Interviewer: The target is the bacterial UPF0102 protein A3G31_01040: MEKRIELGKKGEDIACKFLEKNGYQIVERNYRNRAGEIDIIARDKDDIVFVEIKTKISKDFAQPELSVNPSKQRKIVKTALTYLIGKGIKRTGCRFDVIGITGEKEQRKIELIKNAFTTDGRYMY

The starting nanobody, numbered sequentially along its chain: QVQLVESGGGSVQAGGSLRLSCAASGKTSSIFLIGWFRQAPGKEREGVAALFTRYGVTYYADSVKGRFTVSLDNAKNTVYLQMNSLKPEDTALYYCAARVKFLLAADSPGEYDYWGQGTQVTVSA

The predicted pose of the binder on its target:
Amino acid sequence: MEKRIELGKKGEDIACKFLEKNGYQIVERNYRNRAGEIDIIARDKDDIVFVEIKTKISKDFAQPELSVNPSKQRKIVKTALTYLIGKGIKRTGCRFDVIGITGEKEQRKIELIKNAFTTDGRYMY
Amino acid sequence: QVQLVESGGGSVQAGGSLRLSCAASGKTSSIFLIGWFRQAPGKEREGVAALFTRYGVTYYADSVKGRFTVSLDNAKNTVYLQMNSLKPEDTALYYCAARVKFLLAADSPGEYDYWGQGTQVTVSA
Repeated sequence: MEKRIELGKKGEDIACKFLEKNGYQIVERNYRNRAGEIDIIARDKDDIVFVEIKTKISKDFAQPELSVNPSKQRKIVKTALTYLIGKGIKRTGCRFDVIGITGEKEQRKIELIKNAFTTDGRYMY
Repeated sequence: QVQLVESGGGSVQAGGSLRLSCAASGKTSSIFLIGWFRQAPGKEREGVAALFTRYGVTYYADSVKGRFTVSLDNAKNTVYLQMNSLKPEDTALYYCAARVKFLLAADSPGEYDYWGQGTQVTVSA
């Protein structure tokens, strides 16, 4: 429990620094509401971006699994919608990004996937 | 490709209740958002309530919060608007509308793709 929390915080710090270097403005970290949790809420220009962090620290492997399973996607979208409605935010672009962090220190690789999943209405039920 | 049919309108005394139904048919799997709107004579159409159908996230206008409840029956592809503690100012022609694209504008009629024909609600003093 403590070790997982510490590892998650380190990954979060790395992700936030990377996002800031890439022009994102961090709005909130570890956001929670009654619908669930979002790792990072940020702005990228005019868009509000909900970011999921995926980490895997391994000496022998290069890439974390960057896909977000459908159940987790649904929970993230529900949490994001609840946030937007609660803030009275309307008519703004929003998207869901994934940031993958692999390796340690000098071997660390960070990959940002913009629009990693969408809420295309034709496929949502 | 989506058809919407409202029902359940009628006349009621102030303090009474009504339940409106919005039955959806056609390519209902593409629906992202069902919204309820109302239009009183001489006024612009205004958003009343909405449901992000797959996520169960709801929106209510301030004027109806605590009195109106939106719900979904997936088996019947029907969204309900339960209207309690009705007031004369709730008198209007009520419409349901459907949106198949992701864009956060649940109370904005211009953003909805399909509309029903409306059902009249009249609340006497």

Designer: All structures and binding effects here are computed predictions, not measurements.

Interviewer: How does Y59H+V100S fare against the starting design, our first template?

Designer: It is predicted to fare worse, so the template stays. In CDR2, His59 only grazes target Ile85, as Tyr59 does, and neither Val100 nor Ser100 in CDR3 makes steady contact. Binder Ala105 gains target Arg91, while binder Val57 loses target Lys78. Neither mutation can be singled out.

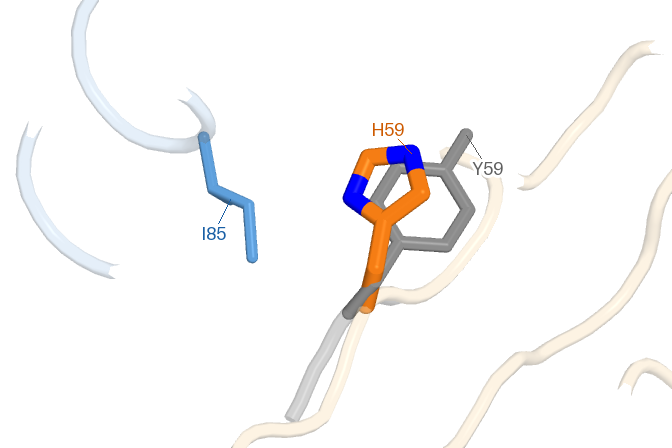
Y59H beside target Ile85, with the old side chain gray, the new one orange and target residues blue. In every panel, a dashed line is a polar contact in that particular model; the text goes by what most predictions agree on, which may be fewer bonds.

Interviewer: What would you anticipate from S30L+F102V?

Designer: A predicted decline, with no reliable placement of the binder. Ser30 in CDR1 has no steady contact to lose, whereas Phe102 in CDR3 rests against target Leu81, Cys94 and Thr119. I suspect the lost ring, but this step cannot separate the mutations.

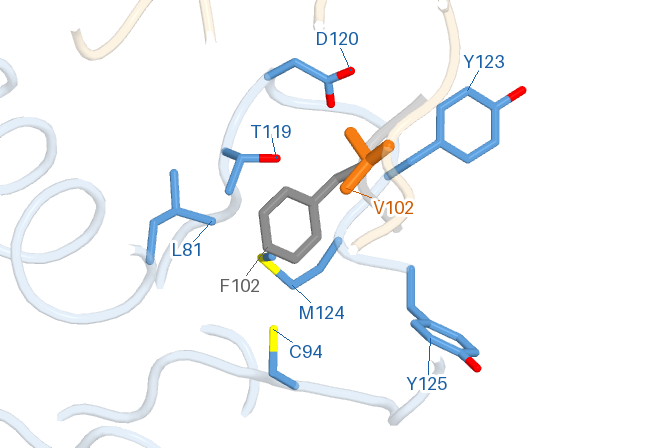
F102V with target Leu81, Cys94 and Thr119.

Interviewer: Does R54G make the binder less effective?

Designer: No, it is predicted to be about equally effective, and the template stands. Arg54 in CDR2 merely brushes target Arg74 and Tyr123, and Gly54 makes a backbone hydrogen bond to Arg74. CDR1 picks up target Tyr123 and Met124 without evident benefit.

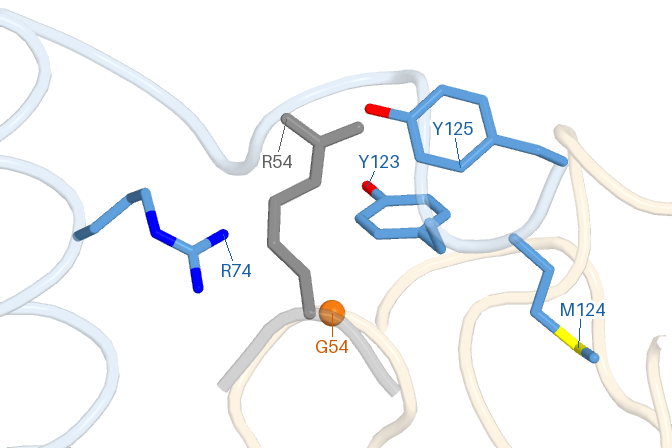
R54G near target Arg74 and Tyr123.

Interviewer: Frankly, is F102V alone bad news for binding?

Designer: Yes, predicted binding suffers, and the pose is again uncertain. Valine is hydrophobic but short, so it probably cannot span target Leu81, Cys94 and Thr119 as the ring does.

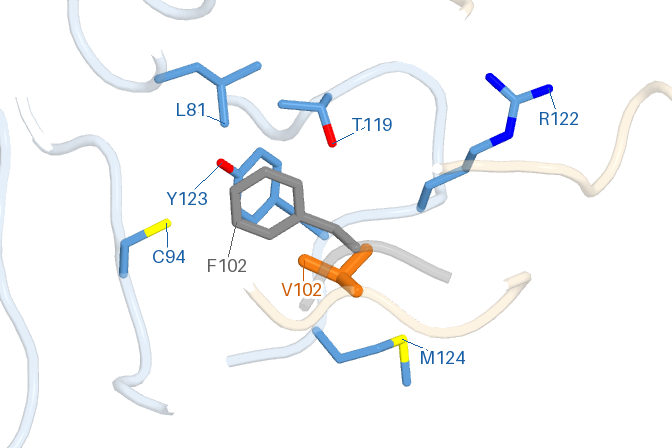
F102V alone, with target Leu81, Cys94 and Thr119.

Interviewer: How does F102N+A106V compare with the template?

Designer: It fares better in the predictions and becomes the template. Asn102 gives up the ring's packing and only skims target Thr119 and Asp120. But where CDR3's Ala106 has no steady contact, Val106 meets target Ile85 and Lys90, with a backbone-to-backbone hydrogen bond to Lys90. The pose shifts, and binder Tyr59 also reaches Lys90. Valine looks like the contributor, though it is not isolated.

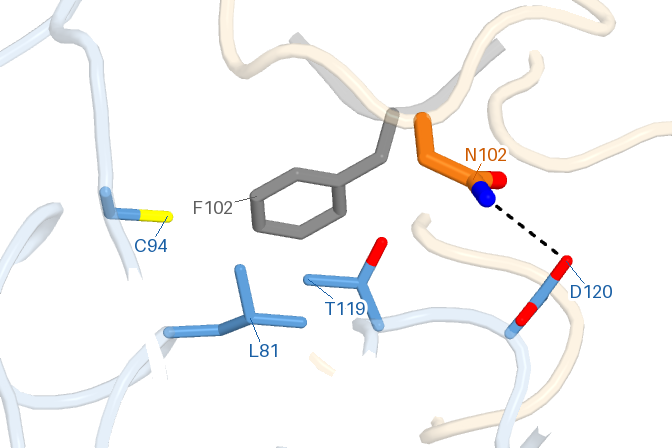
F102N with target Leu81, Cys94, Thr119 and Asp120.

Interviewer: What outcome do you expect from Y55T?

Designer: A large predicted decline, leaving no dependable pose. Tyr55 in CDR2 lies against the target helix at Arg74, Val77, Lys78 and Leu81, and also contacts Thr119, hydrogen bonding to its backbone. Threonine keeps a hydroxyl but presumably lacks the reach and surface for either job.

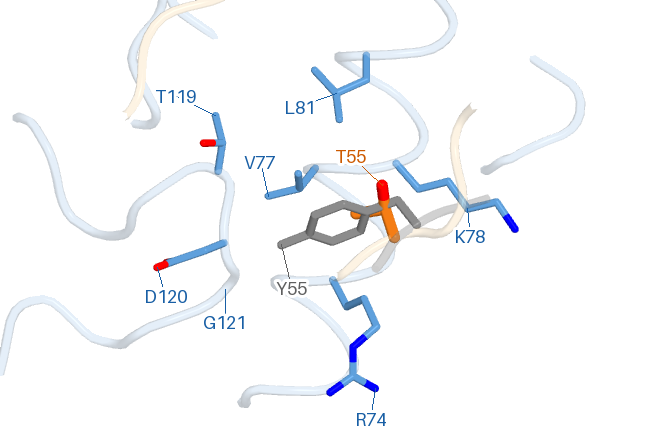
Y55T with target Arg74, Val77, Lys78, Leu81 and Thr119.

Interviewer: Does F32L weaken the binder?

Designer: Yes, the prediction is weaker binding. Phe32 in CDR1 leans on target Thr119, while Leu32 only grazes Asp120. Binder Val106 also loses its hydrogen bond to target Lys90, so the ring may help seat the wider interface.

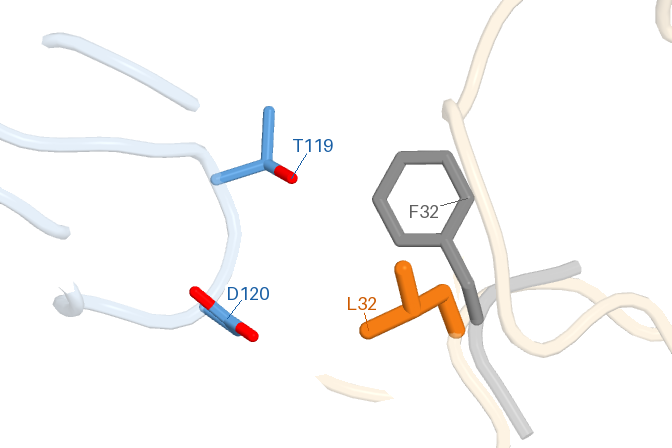
F32L near target Thr119 and Asp120.

Interviewer: Is L104F bad news?

Designer: No, good news: predicted binding rises, and this becomes the template. Leu104 in CDR3 contacts target Leu84, Lys90 and Thr92. Phe104 keeps those, adds Leu81, Ile85, Ile89 and Arg91, and forms a backbone-to-backbone hydrogen bond with Thr92. The larger ring seems to fill the greasy patch between helix and loop more completely.

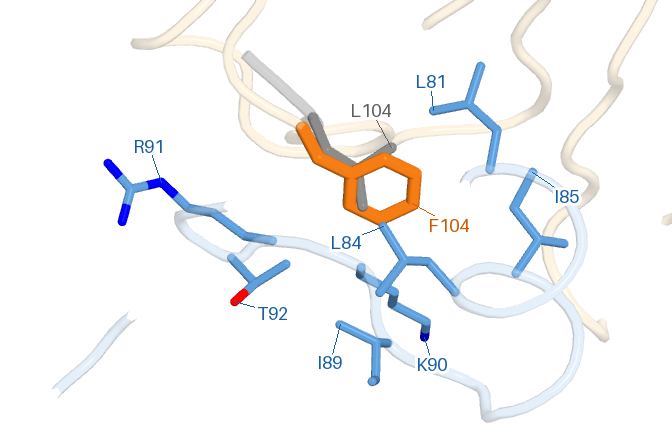
L104F among target Leu81, Leu84, Ile85 and Ile89 through Thr92.

Interviewer: How does Y59E fare?

Designer: Far worse, by prediction. Binder Tyr59 rests against target Ile85 and Lys90. Glu59 still touches Ile85 and forms a salt bridge with Lys90, but that apparently cannot replace the ring. Placing a charge beside hydrophobic Ile85 may also cost it favorable contact with water.

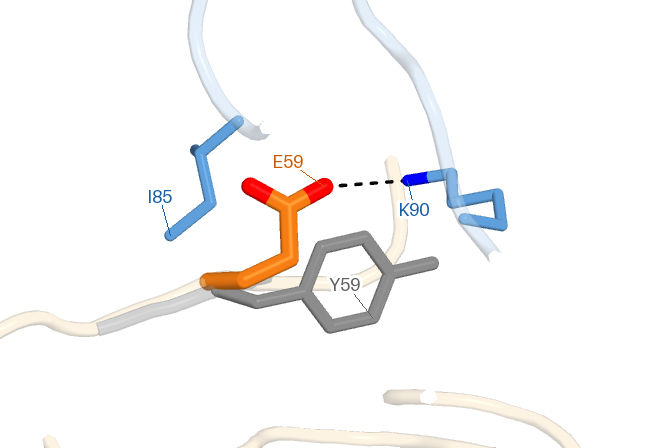
Y59E with target Ile85 and Lys90.

Interviewer: What would you anticipate from Y59R?

Designer: A decline in predicted binding. Arg59 keeps target Ile85 but brings a positive charge close to target Lys90. Repulsion cannot be the whole story, since glutamate does badly too. The position seems to prefer tyrosine's broad, neutral ring.

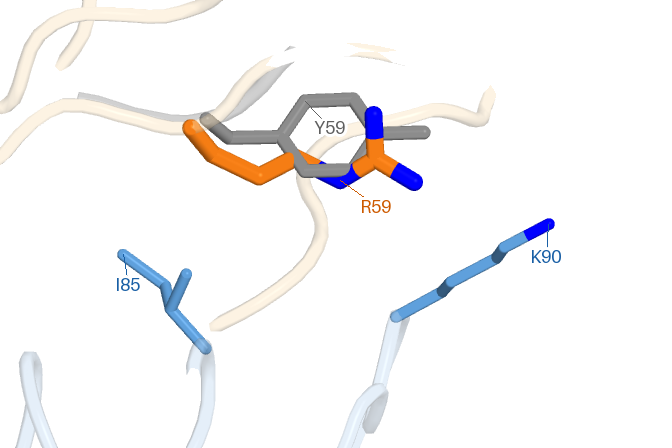
Y59R with target Ile85 and Lys90.

Interviewer: Does D107L make the binder less effective?

Designer: Yes, it is predicted to be less effective. Asp107 in CDR3 sits against target Lys90 and forms a salt bridge with it. Leu107 has no charge to offer and makes no lasting contact.

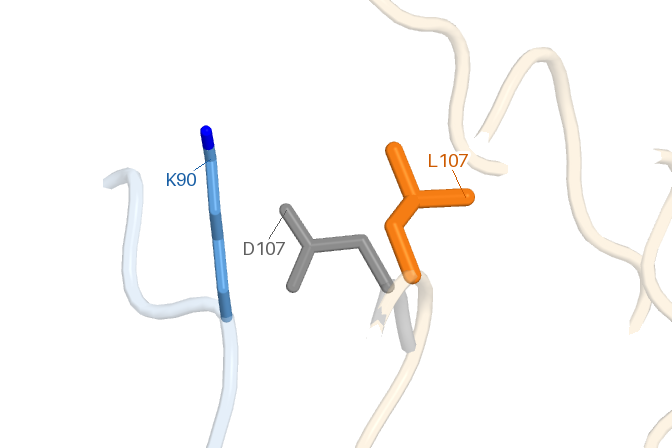
D107L near target Lys90.

Interviewer: Frankly, is R54K bad news?

Designer: No, the predicted news is neutral, and the template stays. Here Arg54 and Lys54 make the same backbone hydrogen bond to target Arg74. Together with the glycine result, that suggests the side chain matters little.

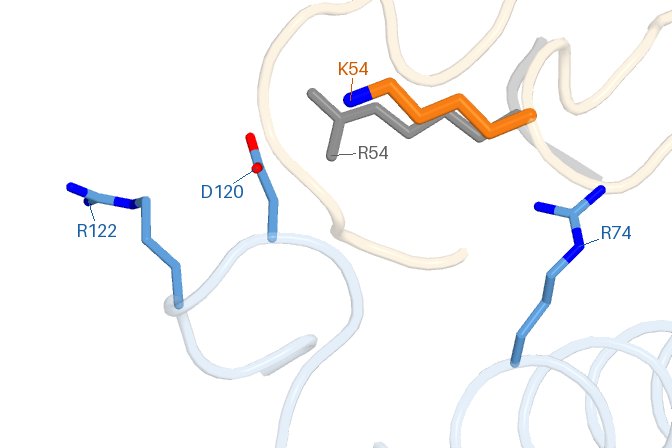
R54K near target Arg74, Asp120 and Arg122.

Interviewer: How does D107Y compare?

Designer: It is predicted to fare far worse. Tyr107 touches target Lys90, but the salt bridge is gone, and binder Tyr59 and Val106 lose their packing against that lysine. The bulky ring may disturb its neighbors on top of removing the charge.

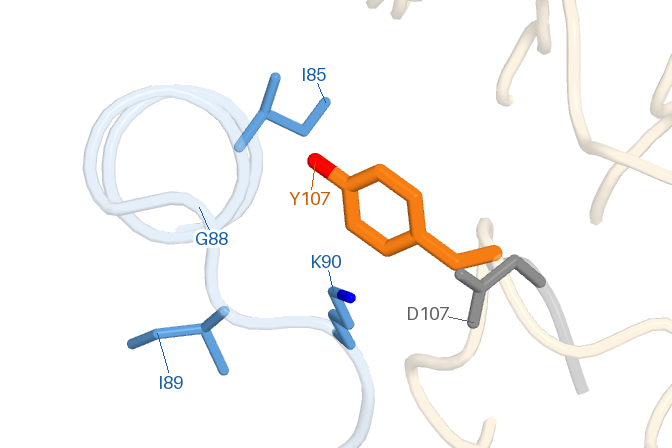
D107Y near target Ile85, Ile89 and Lys90.

Interviewer: What do you expect from F104S?

Designer: A steep predicted decline, with the binder's position left uncertain. Small, polar serine probably leaves bare the patch that Phe104 covers around target Leu81, Leu84, Ile85 and Ile89. That fits the advantage of phenylalanine over leucine.

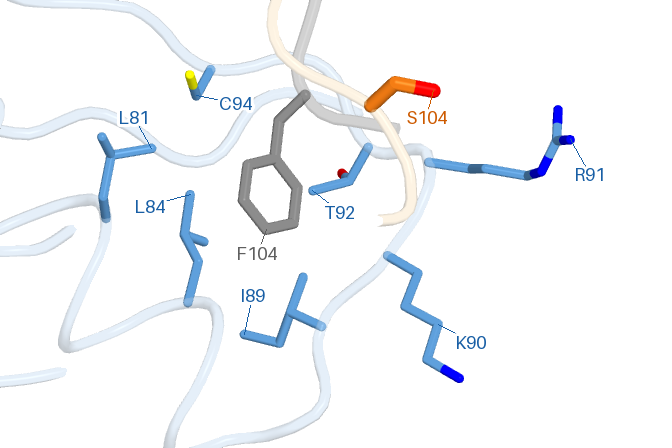
F104S with target Leu81, Leu84 and Ile89 through Thr92.

Interviewer: Does N102F weaken the binder?

Designer: No, it is predicted to strengthen it, and we carry it forward. In this template Asn102 hydrogen bonds to target Thr119, whereas the restored Phe102 nestles against Cys94 and Thr119. Ring packing seems worth more than that bond, which also suggests that A106V drove the earlier paired gain.

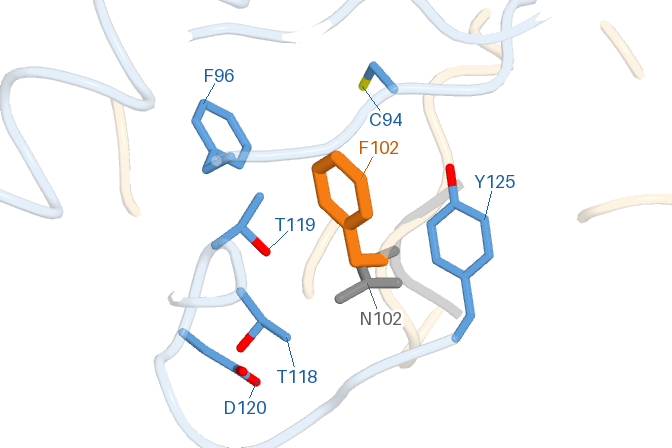
N102F near target Cys94, Phe96 and Thr119.

Interviewer: Is T58Y bad news for binding?

Designer: No, it is neutral in the predictions, so the template keeps threonine. Either residue at this CDR2 position only brushes target Ile85, so the ring finds little to cover. Binder Glu111 loses its packing with target Arg91 at no clear cost.

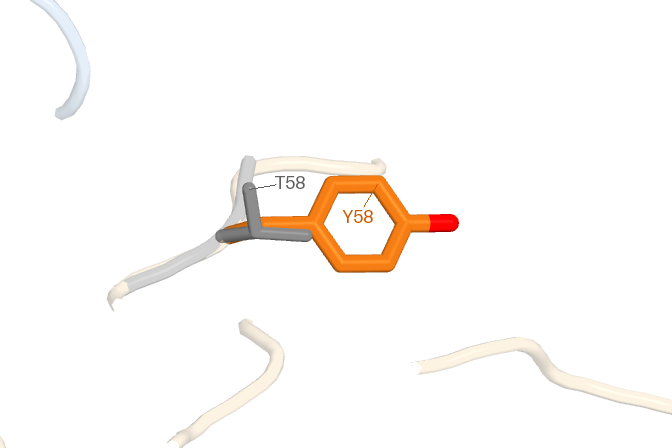
T58Y, with no target residue close enough to be drawn.

Interviewer: How does D107Q fare?

Designer: Worse, as predicted binding goes. Gln107 stays against target Lys90, but its neutral amide cannot form the salt bridge, and binder Glu111 loses its packing with target Arg91. Every replacement tried for Asp107 removes the charge and does worse, which points to the charge itself.

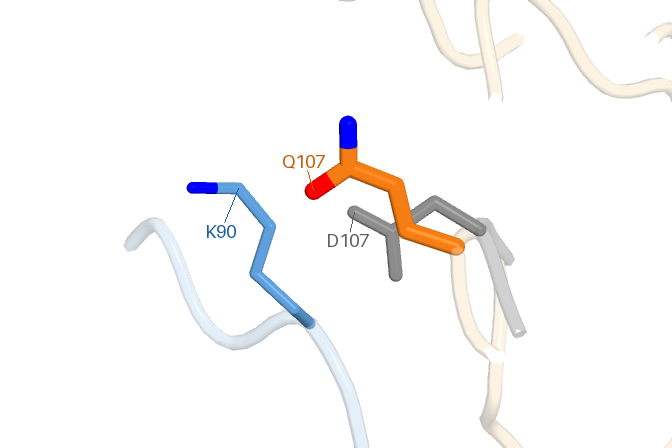
D107Q beside target Lys90.

Interviewer: Which design is best overall?

Designer: The template after N102F, which differs from the start only by L104F+A106V. It is predicted to bind far better than the start, with a confidently modelled interface.

Its sequence is: QVQLVESGGGSVQAGGSLRLSCAASGKTSSIFLIGWFRQAPGKEREGVAALFTRYGVTYYADSVKGRFTVSLDNAKNTVYLQMNSLKPEDTALYYCAARVKFLFAVDSPGEYDYWGQGTQVTVSA

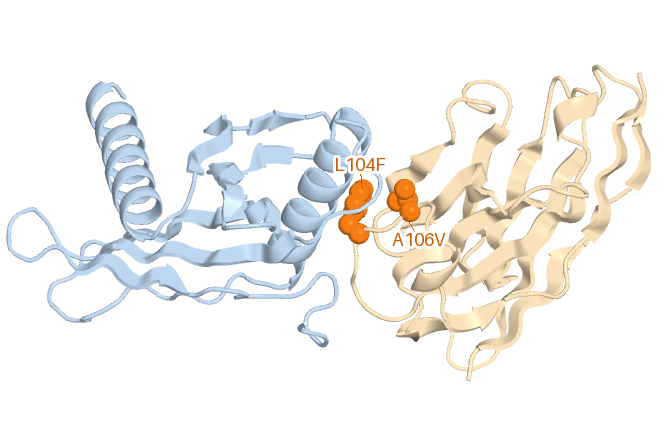
The final complex, with the target pale blue, the binder pale orange and the side chains changed by L104F+A106V as orange spheres.

Interviewer: What does this target want from a binder?

Designer: The predictions favor aromatic rings over its helix and neighboring surface. Binder Tyr55 covers target Arg74, Val77, Lys78 and Leu81, supported at Leu81 by binder Phe52 and Val57. Binder Phe104 fills the patch around target Leu84, Ile85 and Ile89, Phe102 covers target Cys94 and Thr119, and Tyr59 spans target Ile85 and Lys90.

Along the target's Lys90 to Thr92 loop, they favor backbone hydrogen bonds from binder Phe104 and Val106, plus a negative charge at 107 facing Lys90. Binder Glu111 also pairs with target Arg91, though its value is less clear.

They disfavor shrinking the binder's rings at 32, 55, 102 or 104, putting either charge at 59, and neutralizing 107. Positions 54 and 58 tolerate the mutations tried but gain nothing from them.